The target is a bacterial NADPH-dependent 7-cyano-7-deazaguanine reductase.

Target sequence: MSNKSAYEDLQKHVRSLKTPEIEVWKNQYPDKPYSVSIEIPEFTCICPKTGLPDFAFIKIEYAPDKCCIELKSFKMYTIFYRNIGIFNEHVINKILEDFVAACKPRWAKISGEFNPRGGIKTVVCREYKRK

Starting nanobody, numbered sequentially along the chain: QVQLQESGGGLVQAGGSLRLSCAASEHTDSFLGIGWFRQAPGKEREFVAAINTATDRTYYADSVKGRFTISRDNAKRTQYLQMSSLKPEDTAVYYCAATRETLSPSRPEKWDYWGQGTQVTVSS

Structure prediction before any mutation:
């Protein structure tokens, strides 16, 4: 018999997970190419297999188009994951998808550098670019 | 001065449909956000739906998702709320709203401009 943790069932539905809203504000320089770097040095989520915390340094870089990310709301969005059982690969993808949906940037990049577990360190990276 | 005026409210039987309209004194592109809130007697005003006019992203409260559709016609300076599969708990005064520079969809204190409201009553 499989002994699944309560956190493992969430992985099937991770893409539809309800999260706090990421707020935005109007970029006053939509005609100027520039980039913004956001670092989340103390990101935490829950390992689905063990129920123990995972820790990561997350960096997001994006080129705003018409909207910029409102940082206080994005902070609350990232803190939400402290009680969420989610695989490292899934959480990095989920964050980028939600970020892009909020502001539709010209491009965005995310990396998540997770603390080692069992002697293995995982770094997950993903990029978004408009056509 | 920004003016928003709702229309299309009324009495409808459960399971029915109703379309609300909101006419604005400006093109909808002049706002970052346009949307709808509602308030039932004795309750606080609650978020229903919104559009980010810069990205065309739509937002819905969980209680209306799949049943309500927000849309807009920028040239007509109008936003719409198409309501279907209406339930008695949808009974409320519905308010059209807009915000100029920021969009925090579910937080009514973050919206700048409001209409007068239109009553929607859903009978069982």
């Amino acid at each position: 018999m499989s002994n699944k943790s309560a956190y493992e069932d969430l992985q099937k539905h991770v893409r539809s997970l309800k999260t706090p809203e990421i707020e935005v504000w109007k970029n006053q320089y939509p005609d100027k190419p520039y980039s913004v770097s956001i670092e989340i040095p103390e990101f935490t989520c829950i390992c689905p297999k063990t129920g123990l915390p995972d820790f990561a340094f997350i960096k997001i870089e994006y080129a705003p188009d018409k909207c910029c990310i409102e940082l206080k709301s994005f902070k609350m969005y990232t803190i939400f994951y402290r009680n969420i059982g989610i695989f490292n690969e899934h959480v990095i993808n989920k964050i980028l998808e939600d970020f892009v949906a909020a502001c539709k940037p010209r491009w965005a990049k995310i990396s998540g550098e997770f603390n080692p577990r069992g002697g293995i360190k995982t770094v997950v990276c993903r990029e978004y670019k408009r056509k | 001065q920004v003016q928003l005026q709702e229309s299309g409210g009324g009495l409808v039987q459960a399971g029915g449909s109703l379309r609300l309209s909101c006419a604005a004194s400006e093109h909808t592109d002049s706002f970052l956000g346009i949307g709808w809130f509602r308030q039932a007697p004795g309750k606080e005003r609650e978020f229903v739906a919104a559009i980010n006019t810069a990205t065309d992203r739509t937002y819905y409260a969980d209680s209306v998702k799949g049943r309500f559709t927000i849309s807009r016609d920028n040239a007509k300076r109008t936003q719409y709320l198409q309501m279907s599969s209406l339930k008695p708990e949808d009974t409320a005064v519905y308010y059209c709203a807009a915000t100029r520079e920021t969009l925090s969809p579910s937080r009514p204190e973050k919206w700048d401009y409001w209409g007068q409201g239109t009553q929607v009553t859903v009978s069982s």

All structures and effects on binding are predicted by a model, not measured.

## Trial 1: E101→F, P105→Y

In the binder's CDR3, E101 pairs backbone to backbone with target K26 and hydrogen-bonds to target Q28, while P105 rests against target E21.

The pair of mutations is predicted to be beneficial and is carried forward. F101 keeps the backbone pairing and trades the Q28 bond for packing against K26. Y105 lies against E21 and adds a backbone hydrogen bond to it. In CDR2, T55 gains contact with target C103, and R57 loses its bond to the backbone of target A101. The new contacts may outweigh the lost ones, though neither mutation can be credited alone.

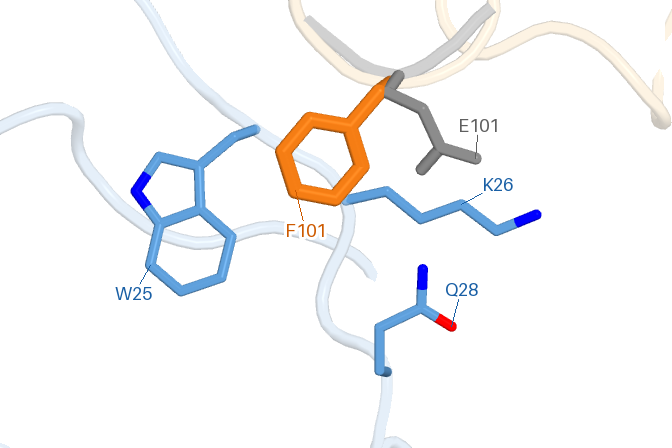
E101→F near target W25, K26 and Q28, with the old side chain gray, the new one orange and target residues blue. Only one of the repeated predictions is pictured each time, with dashes for its possible hydrogen bonds; the description keeps to bonds found in a majority of the models.

## Trial 2: T53→V, F101→V, Y105→G, S106→N

Binder T53, in CDR2, has no lasting target contact. F101 lies along target K26, and Y105 and S106 hydrogen-bond to target E21.

By the model, this variant is far less likely to bind than the best design so far, and it finds no reliable pose. Glycine may loosen the loop, and asparagine may fit poorly where serine meets E21.

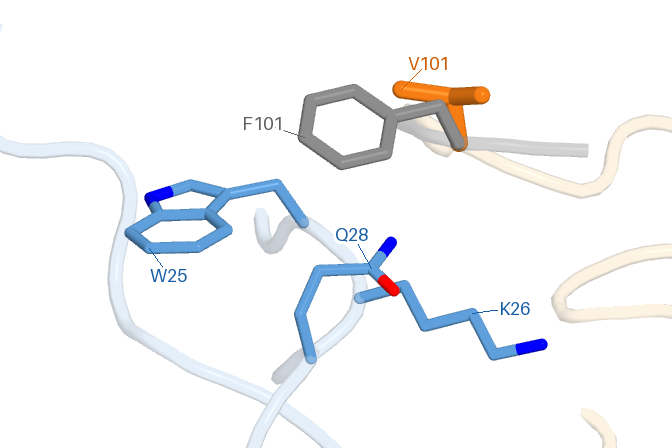
F101→V beside target W25, K26 and Q28.

## Trial 3: F101→V, S104→I, Y105→A, S106→N

Binder S104 sits against target E23 and hydrogen-bonds to it. The other mutated residues hold target K26 (F101) and E21 (Y105 and S106).

The set is predicted to be strongly deleterious and is dropped. The model cannot place the binder with confidence. Losing the serine hydroxyls, which suit the target's carboxylates, is one plausible cause.

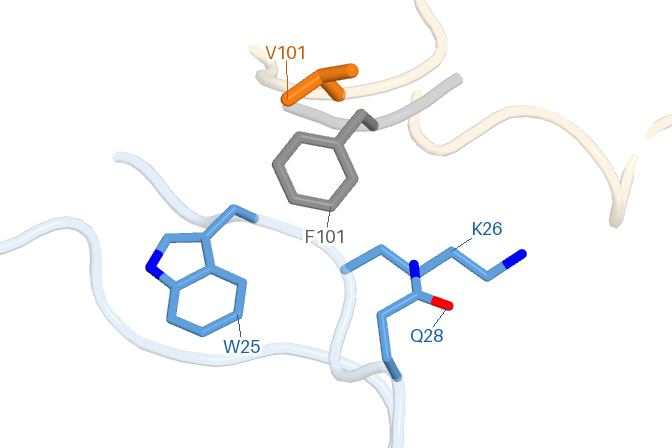
F101→V with target W25, K26 and Q28.

## Trial 4: A54→W, T102→V

In the binder, CDR2's A54 rests on target K66, and CDR3's T102 only grazes target V24 and W25.

The model rates this design much less likely to bind. W54 spreads over target D65, K66, C67, K104 and R130 and hydrogen-bonds to target C103 and K104, while binder T55 stops packing against K104. V102 remains peripheral. These contacts do not explain the loss: a larger footprint need not mean a better prediction.

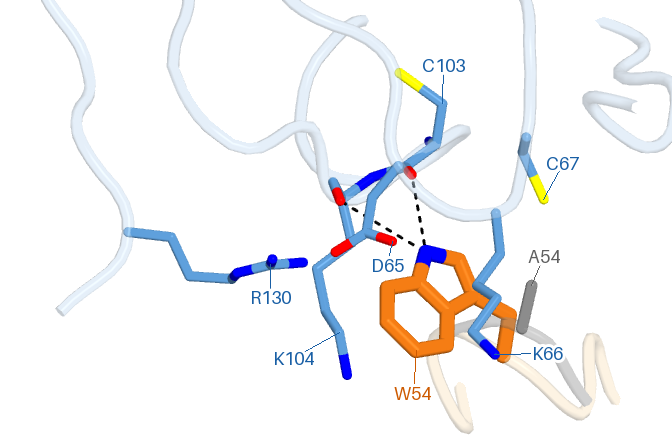
A54→W among target D65, K66, C67, C103, K104 and R130.

## Trial 5: L103→K, S104→Y

Binder L103 pairs its backbone with V24 in a target strand, and neighbouring S104 bonds to target E23.

Together the mutations are predicted to be strongly deleterious, and no dependable complex emerges. Tyrosine may be too large for the serine's place, or lysine may unsettle the strand pairing.

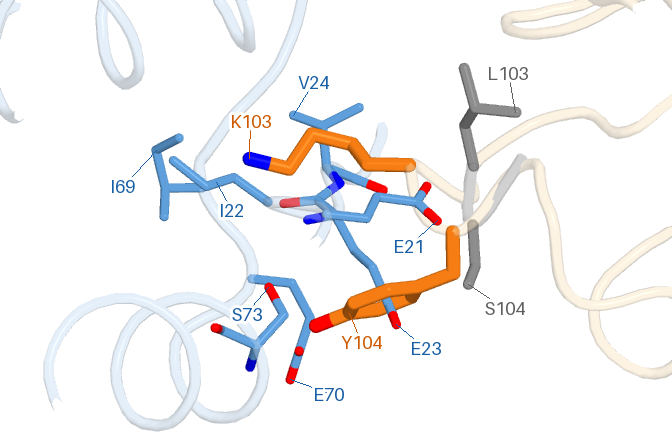
L103→K and S104→Y laid onto the earlier design's pose, near target E21 to V24, I69, E70 and S73.

## Trial 6: T102→L, Y105→A

Binder T102 brushes target V24 and W25. Y105 leans on target E21 and bonds to it through the binder backbone.

This variant is more likely to bind, by the model, and becomes the best design so far. L102 reaches target E70, while A105 gives up the packing against E21 but keeps the bond. Binder T55 loses contact with target C103. Leucine's longer side chain may fill space that threonine leaves open, and the ring at 105 appears dispensable here.

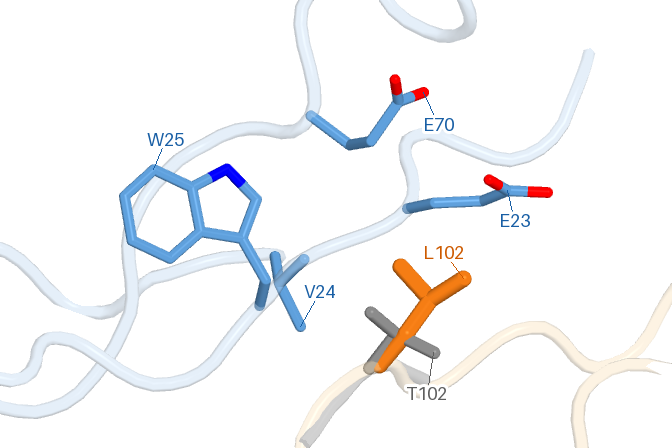
T102→L near target E23, V24, W25 and E70.

## Trial 7: S104→N, A105→N

Binder S104 hydrogen-bonds to target E23, and the backbone of A105 to target E21.

The double mutation is predicted to be highly deleterious, leaving the binder without a convincing pose. Asparagine can also donate hydrogen bonds, so this stretch may depend on size and geometry as well as polarity.

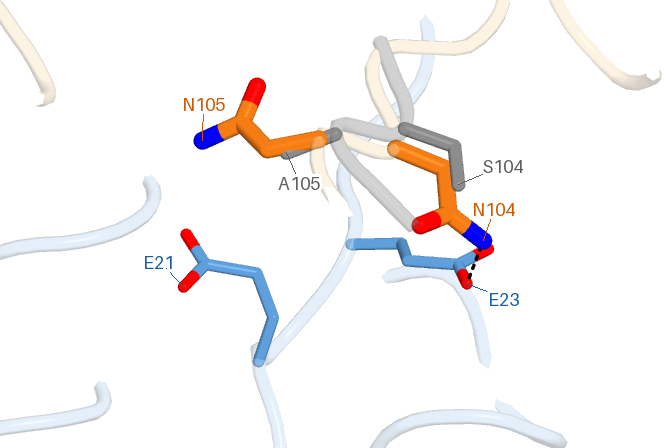
S104→N and A105→N beside target E21 and E23.

## Trial 8: F101→K, L103→V, S104→N, S106→Y

Binder F101 and L103 pair with the backbone of target K26 and V24. S104 and S106 bond to target E23 and E21, respectively.

Binding becomes far less likely, by the model, and the binder's placement is uncertain. Both serine bonds are put at risk, and the new lysine could be repelled by target K26, but the causes cannot be separated.

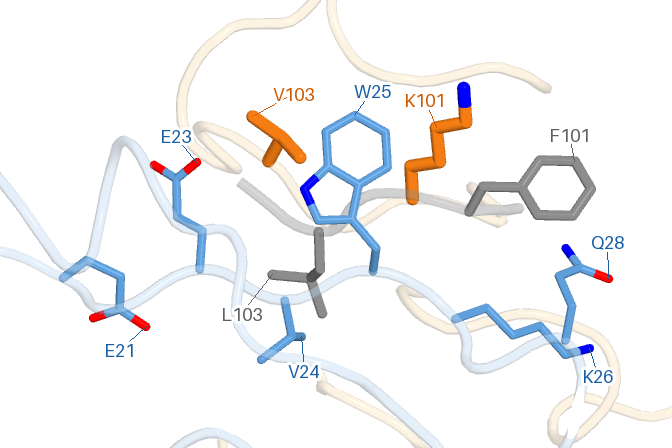
F101→K and L103→V along target E21, E23 to K26, and Q28.

## Trial 9: T55→I, F101→Q, L103→I, A105→V

Binder T55 touches target K104 and makes a backbone hydrogen bond to it. F101, L103 and A105 bond through their backbones to target K26, V24 and E21.

The combination is predicted to be beneficial, and all four mutations are kept. I55 packs against target C103 and K104 without the former bond, and binder A54 gains a backbone bond to target K66. Q101 and I103 preserve the strand pairing, with Q101 exchanging the packing on K26 for a bond to target Q28. V105 keeps its bond and adds packing against E21. Closer CDR2 packing and β-branched residues that favor an extended CDR3 may both contribute.

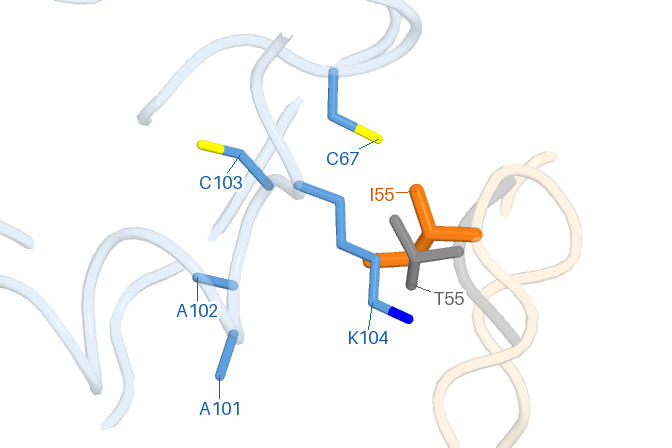
T55→I near target C67 and A101 to K104.

## Trial 10: L32→Y, R57→K, V105→Y, R107→S

Binder L32, in CDR1, lies against target W25 and K26. R57 touches target A101, V105 contacts target E21, and R107 forms a salt bridge with target E23.

Against the best design so far, these mutations are predicted to be strongly deleterious. The model settles on no clear pose. Serine cannot replace the salt bridge, and tyrosine at 32 may crowd W25.

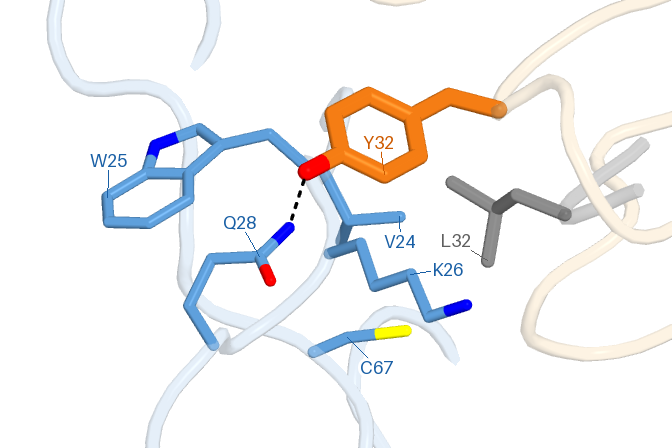
L32→Y near target V24, W25, K26, Q28 and C67.

## Trial 11: I55→V, R100→I, L102→Y, S104→Y

Binder I55 covers target C103 and K104, while R100 scarcely reaches target K26. L102 now contacts target W25 and E70, and S104 bonds to target E23.

The result is much less likely to bind, by the model. V55 loses C103 but gains a backbone bond to K104, I100 stays marginal, and Y102 loses E70. Y104 makes no stable contact, and binder V105 and S106 lose their bonds to target E21. A bulky residue at 104 may push this stretch away from the glutamates.

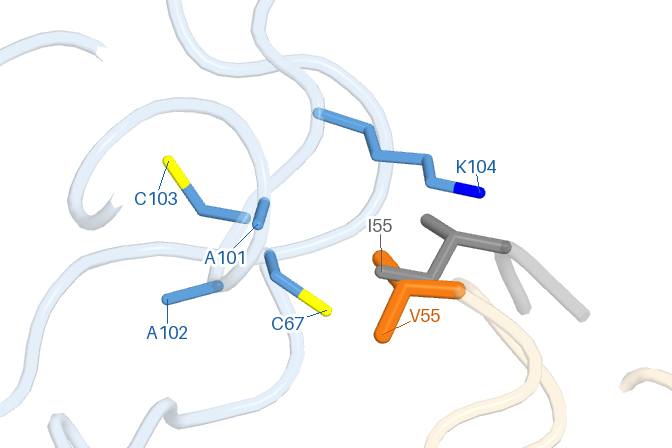
I55→V beside target C67 and A101 to K104.

## Trial 12: R57→F, V105→Y

Binder R57 rests on A101 in a target helix, and V105 packs against and bonds to target E21.

This pair is predicted to be highly deleterious. Y105 retains the E21 contacts, but F57 only skims target A101 and K104. Binder I55 loses target C103, and Q101 loses its bond to target Q28. Since Y105 was accommodated in trial 1, R57→F is the likelier cause, although the background differs.

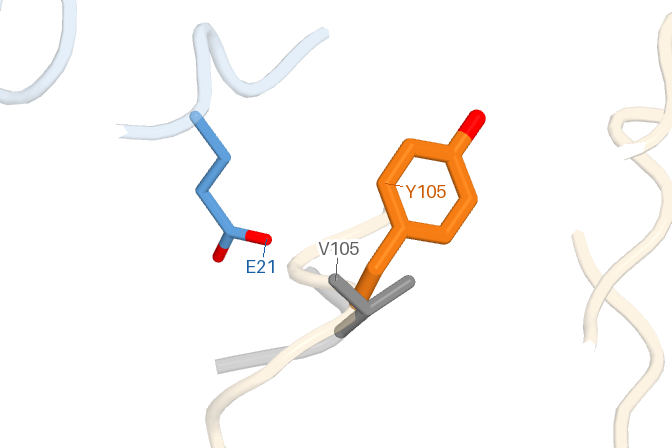
V105→Y next to target E21.

## Trial 13: A54→Q, V105→K

Binder A54 and V105 each combine packing with a backbone hydrogen bond, to target K66 and E21 respectively.

By the model, the variant is far less likely to bind, and it has no trustworthy pose. A lysine near E21 might seem attractive, but any charge benefit is insufficient in this pair. Glutamine may also be too large at 54.

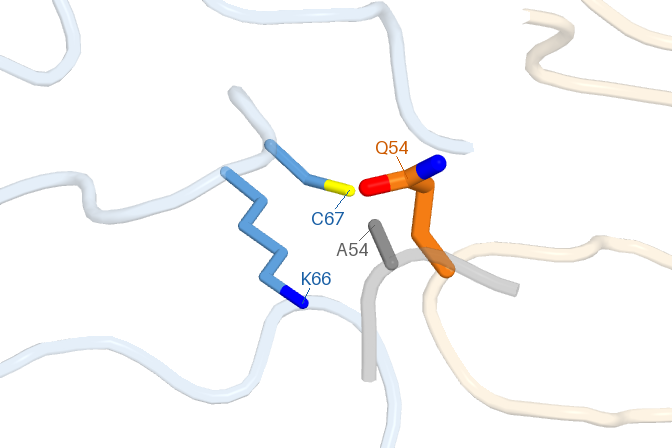
A54→Q beside target K66 and C67.

## Trial 14: L32→I, S104→K

Binder L32 contacts target W25 and K26, and S104 hydrogen-bonds to target E23.

The predicted effect is strongly deleterious. I32 keeps K26 but loses W25. The new lysine forms a salt bridge with E23, while binder R107 loses its own and S106 loses its bonds to target E21. Lysine appears to displace an existing partner, at a cost to the neighbouring bonds.

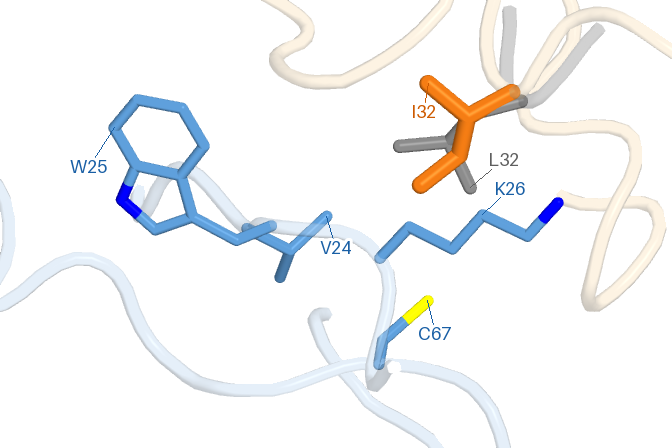
L32→I near target V24, W25, K26 and C67.

## Trial 15: V105→P, R107→N

The backbone of binder V105 bonds to target E21, and R107 pairs its charge with target E23.

The model finds this design less likely to bind than the best design so far. P105 still touches E21 but has no backbone NH to donate, and binder S106 also loses its E21 bonds. N107 hardly reaches E23. Binder R57 now forms a salt bridge with E21 and binder Y59 packs against it, which may partly offset the losses.

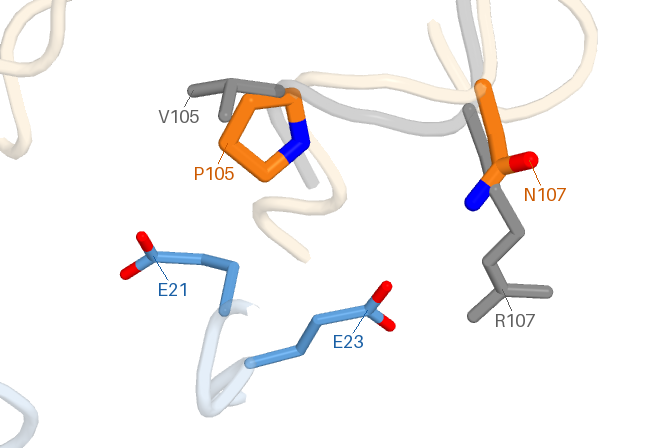
V105→P and R107→N with target E21 and E23.

## Trial 16: I55→E, R100→W

Binder I55 lies against target C103 and K104, while R100 makes only glancing contact with target K26.

These mutations are predicted to be severely deleterious, and the model yields no credible pose. Glutamate puts a charge where a nonpolar side chain packs, and tryptophan may distort CDR3. Either could be responsible.

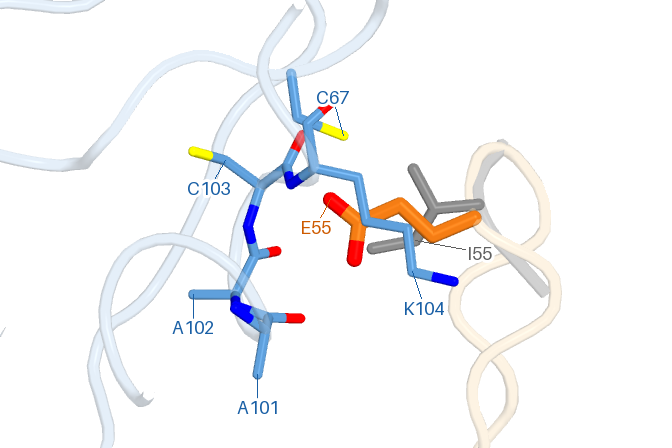
I55→E laid onto the earlier design's pose, near target C67 and A101 to K104.

## Trial 17: R57→L, R100→N, I103→L, S106→A

Binder R57 touches target A101, and R100 grazes target K26. I103 pairs with the backbone of target V24, and S106 bonds to target E21.

The variant is far less likely to bind, by the model. L57 nearly loses contact, N100 has none that lasts, and A106 keeps only the backbone bond to E21. L103 still pairs with V24, but the unchanged binder Q101 loses its bonds to target K26 and Q28. R100 may therefore support the loop's shape, though this trial does not isolate it.

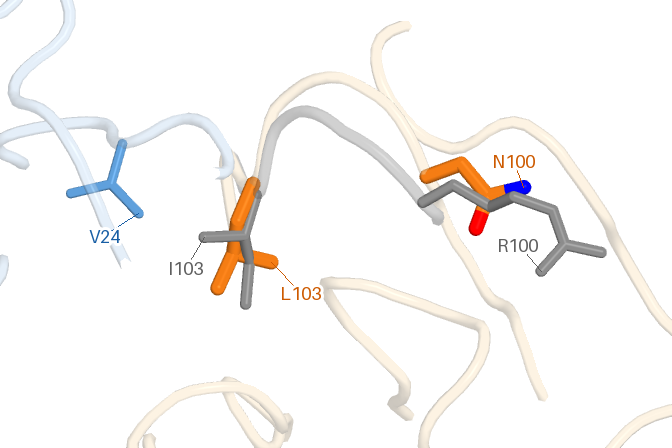
I103→L and R100→N with target V24.

## Trial 18: S104→V, S106→G

Binder S104 and S106 hydrogen-bond to target E23 and E21, respectively.

Replacing both is predicted to be strongly deleterious. V104 touches E23 without bonding, and G106 has no lasting contact. The binder shifts, with V105 leaving E21 and R57 leaving target A101. The serines probably help hold the whole binder in register.

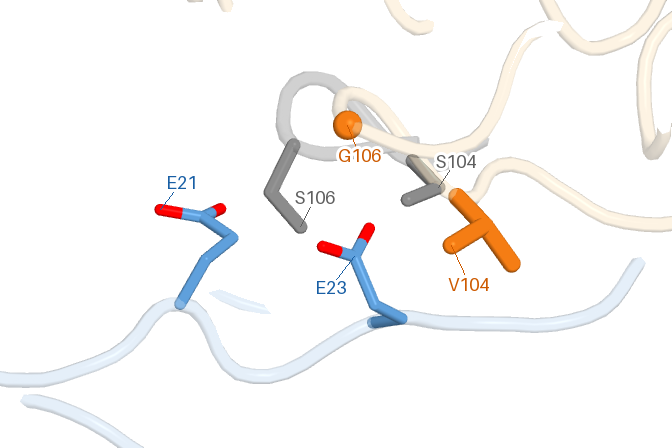
S104→V and S106→G beside target E21 and E23.

## What the predictions favor

The best design overall comes from trial 9 and is far more likely to bind than the start, by the model. Its net mutations are T55→I, E101→Q, T102→L, L103→I and P105→V.

Final sequence: QVQLQESGGGLVQAGGSLRLSCAASEHTDSFLGIGWFRQAPGKEREFVAAINTAIDRTYYADSVKGRFTISRDNAKRTQYLQMSSLKPEDTAVYYCAATRQLISVSRPEKWDYWGQGTQVTVSS

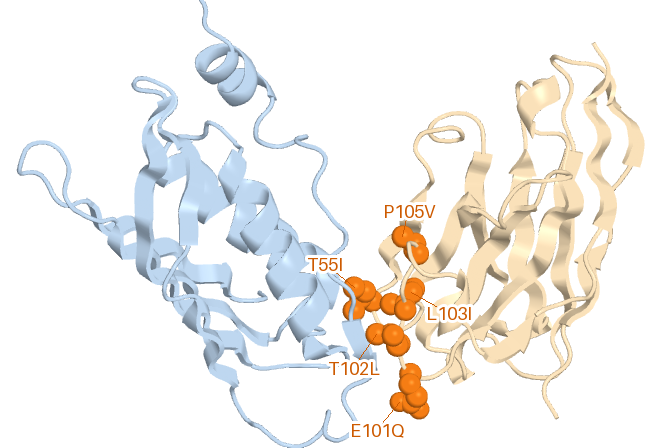
The final complex, with the target pale blue, the binder pale orange and side chains that differ from the start as orange spheres.

CDR3 carries most of this confidently predicted interface. The backbones of binder 101 and 103 pair with target K26 and V24. The favored combination has glutamine at 101 to reach target Q28, leucine at 102 against target W25 and E70, and isoleucine at 103. Target E21 and E23 are best served by serines at binder 104 and 106 and arginine at 107. Position 105 accepts tyrosine, alanine or valine, each able to offer a backbone NH.

Outside CDR3, the predictions favor binder L32 against target W25 and K26, a small A54 against target K66, a nonpolar I55 against target C103 and K104, and R57 against target A101.

Every trial combines mutations, so preferences at single positions remain inferences. With that limit, the predictions argue against replacing binder S104 or S106, enlarging A54, placing proline at 105 or a charge at 55, and removing R57, R100 or R107. They favor modest gains in packing that leave the strand pairing and the bonds to the target's glutamates intact.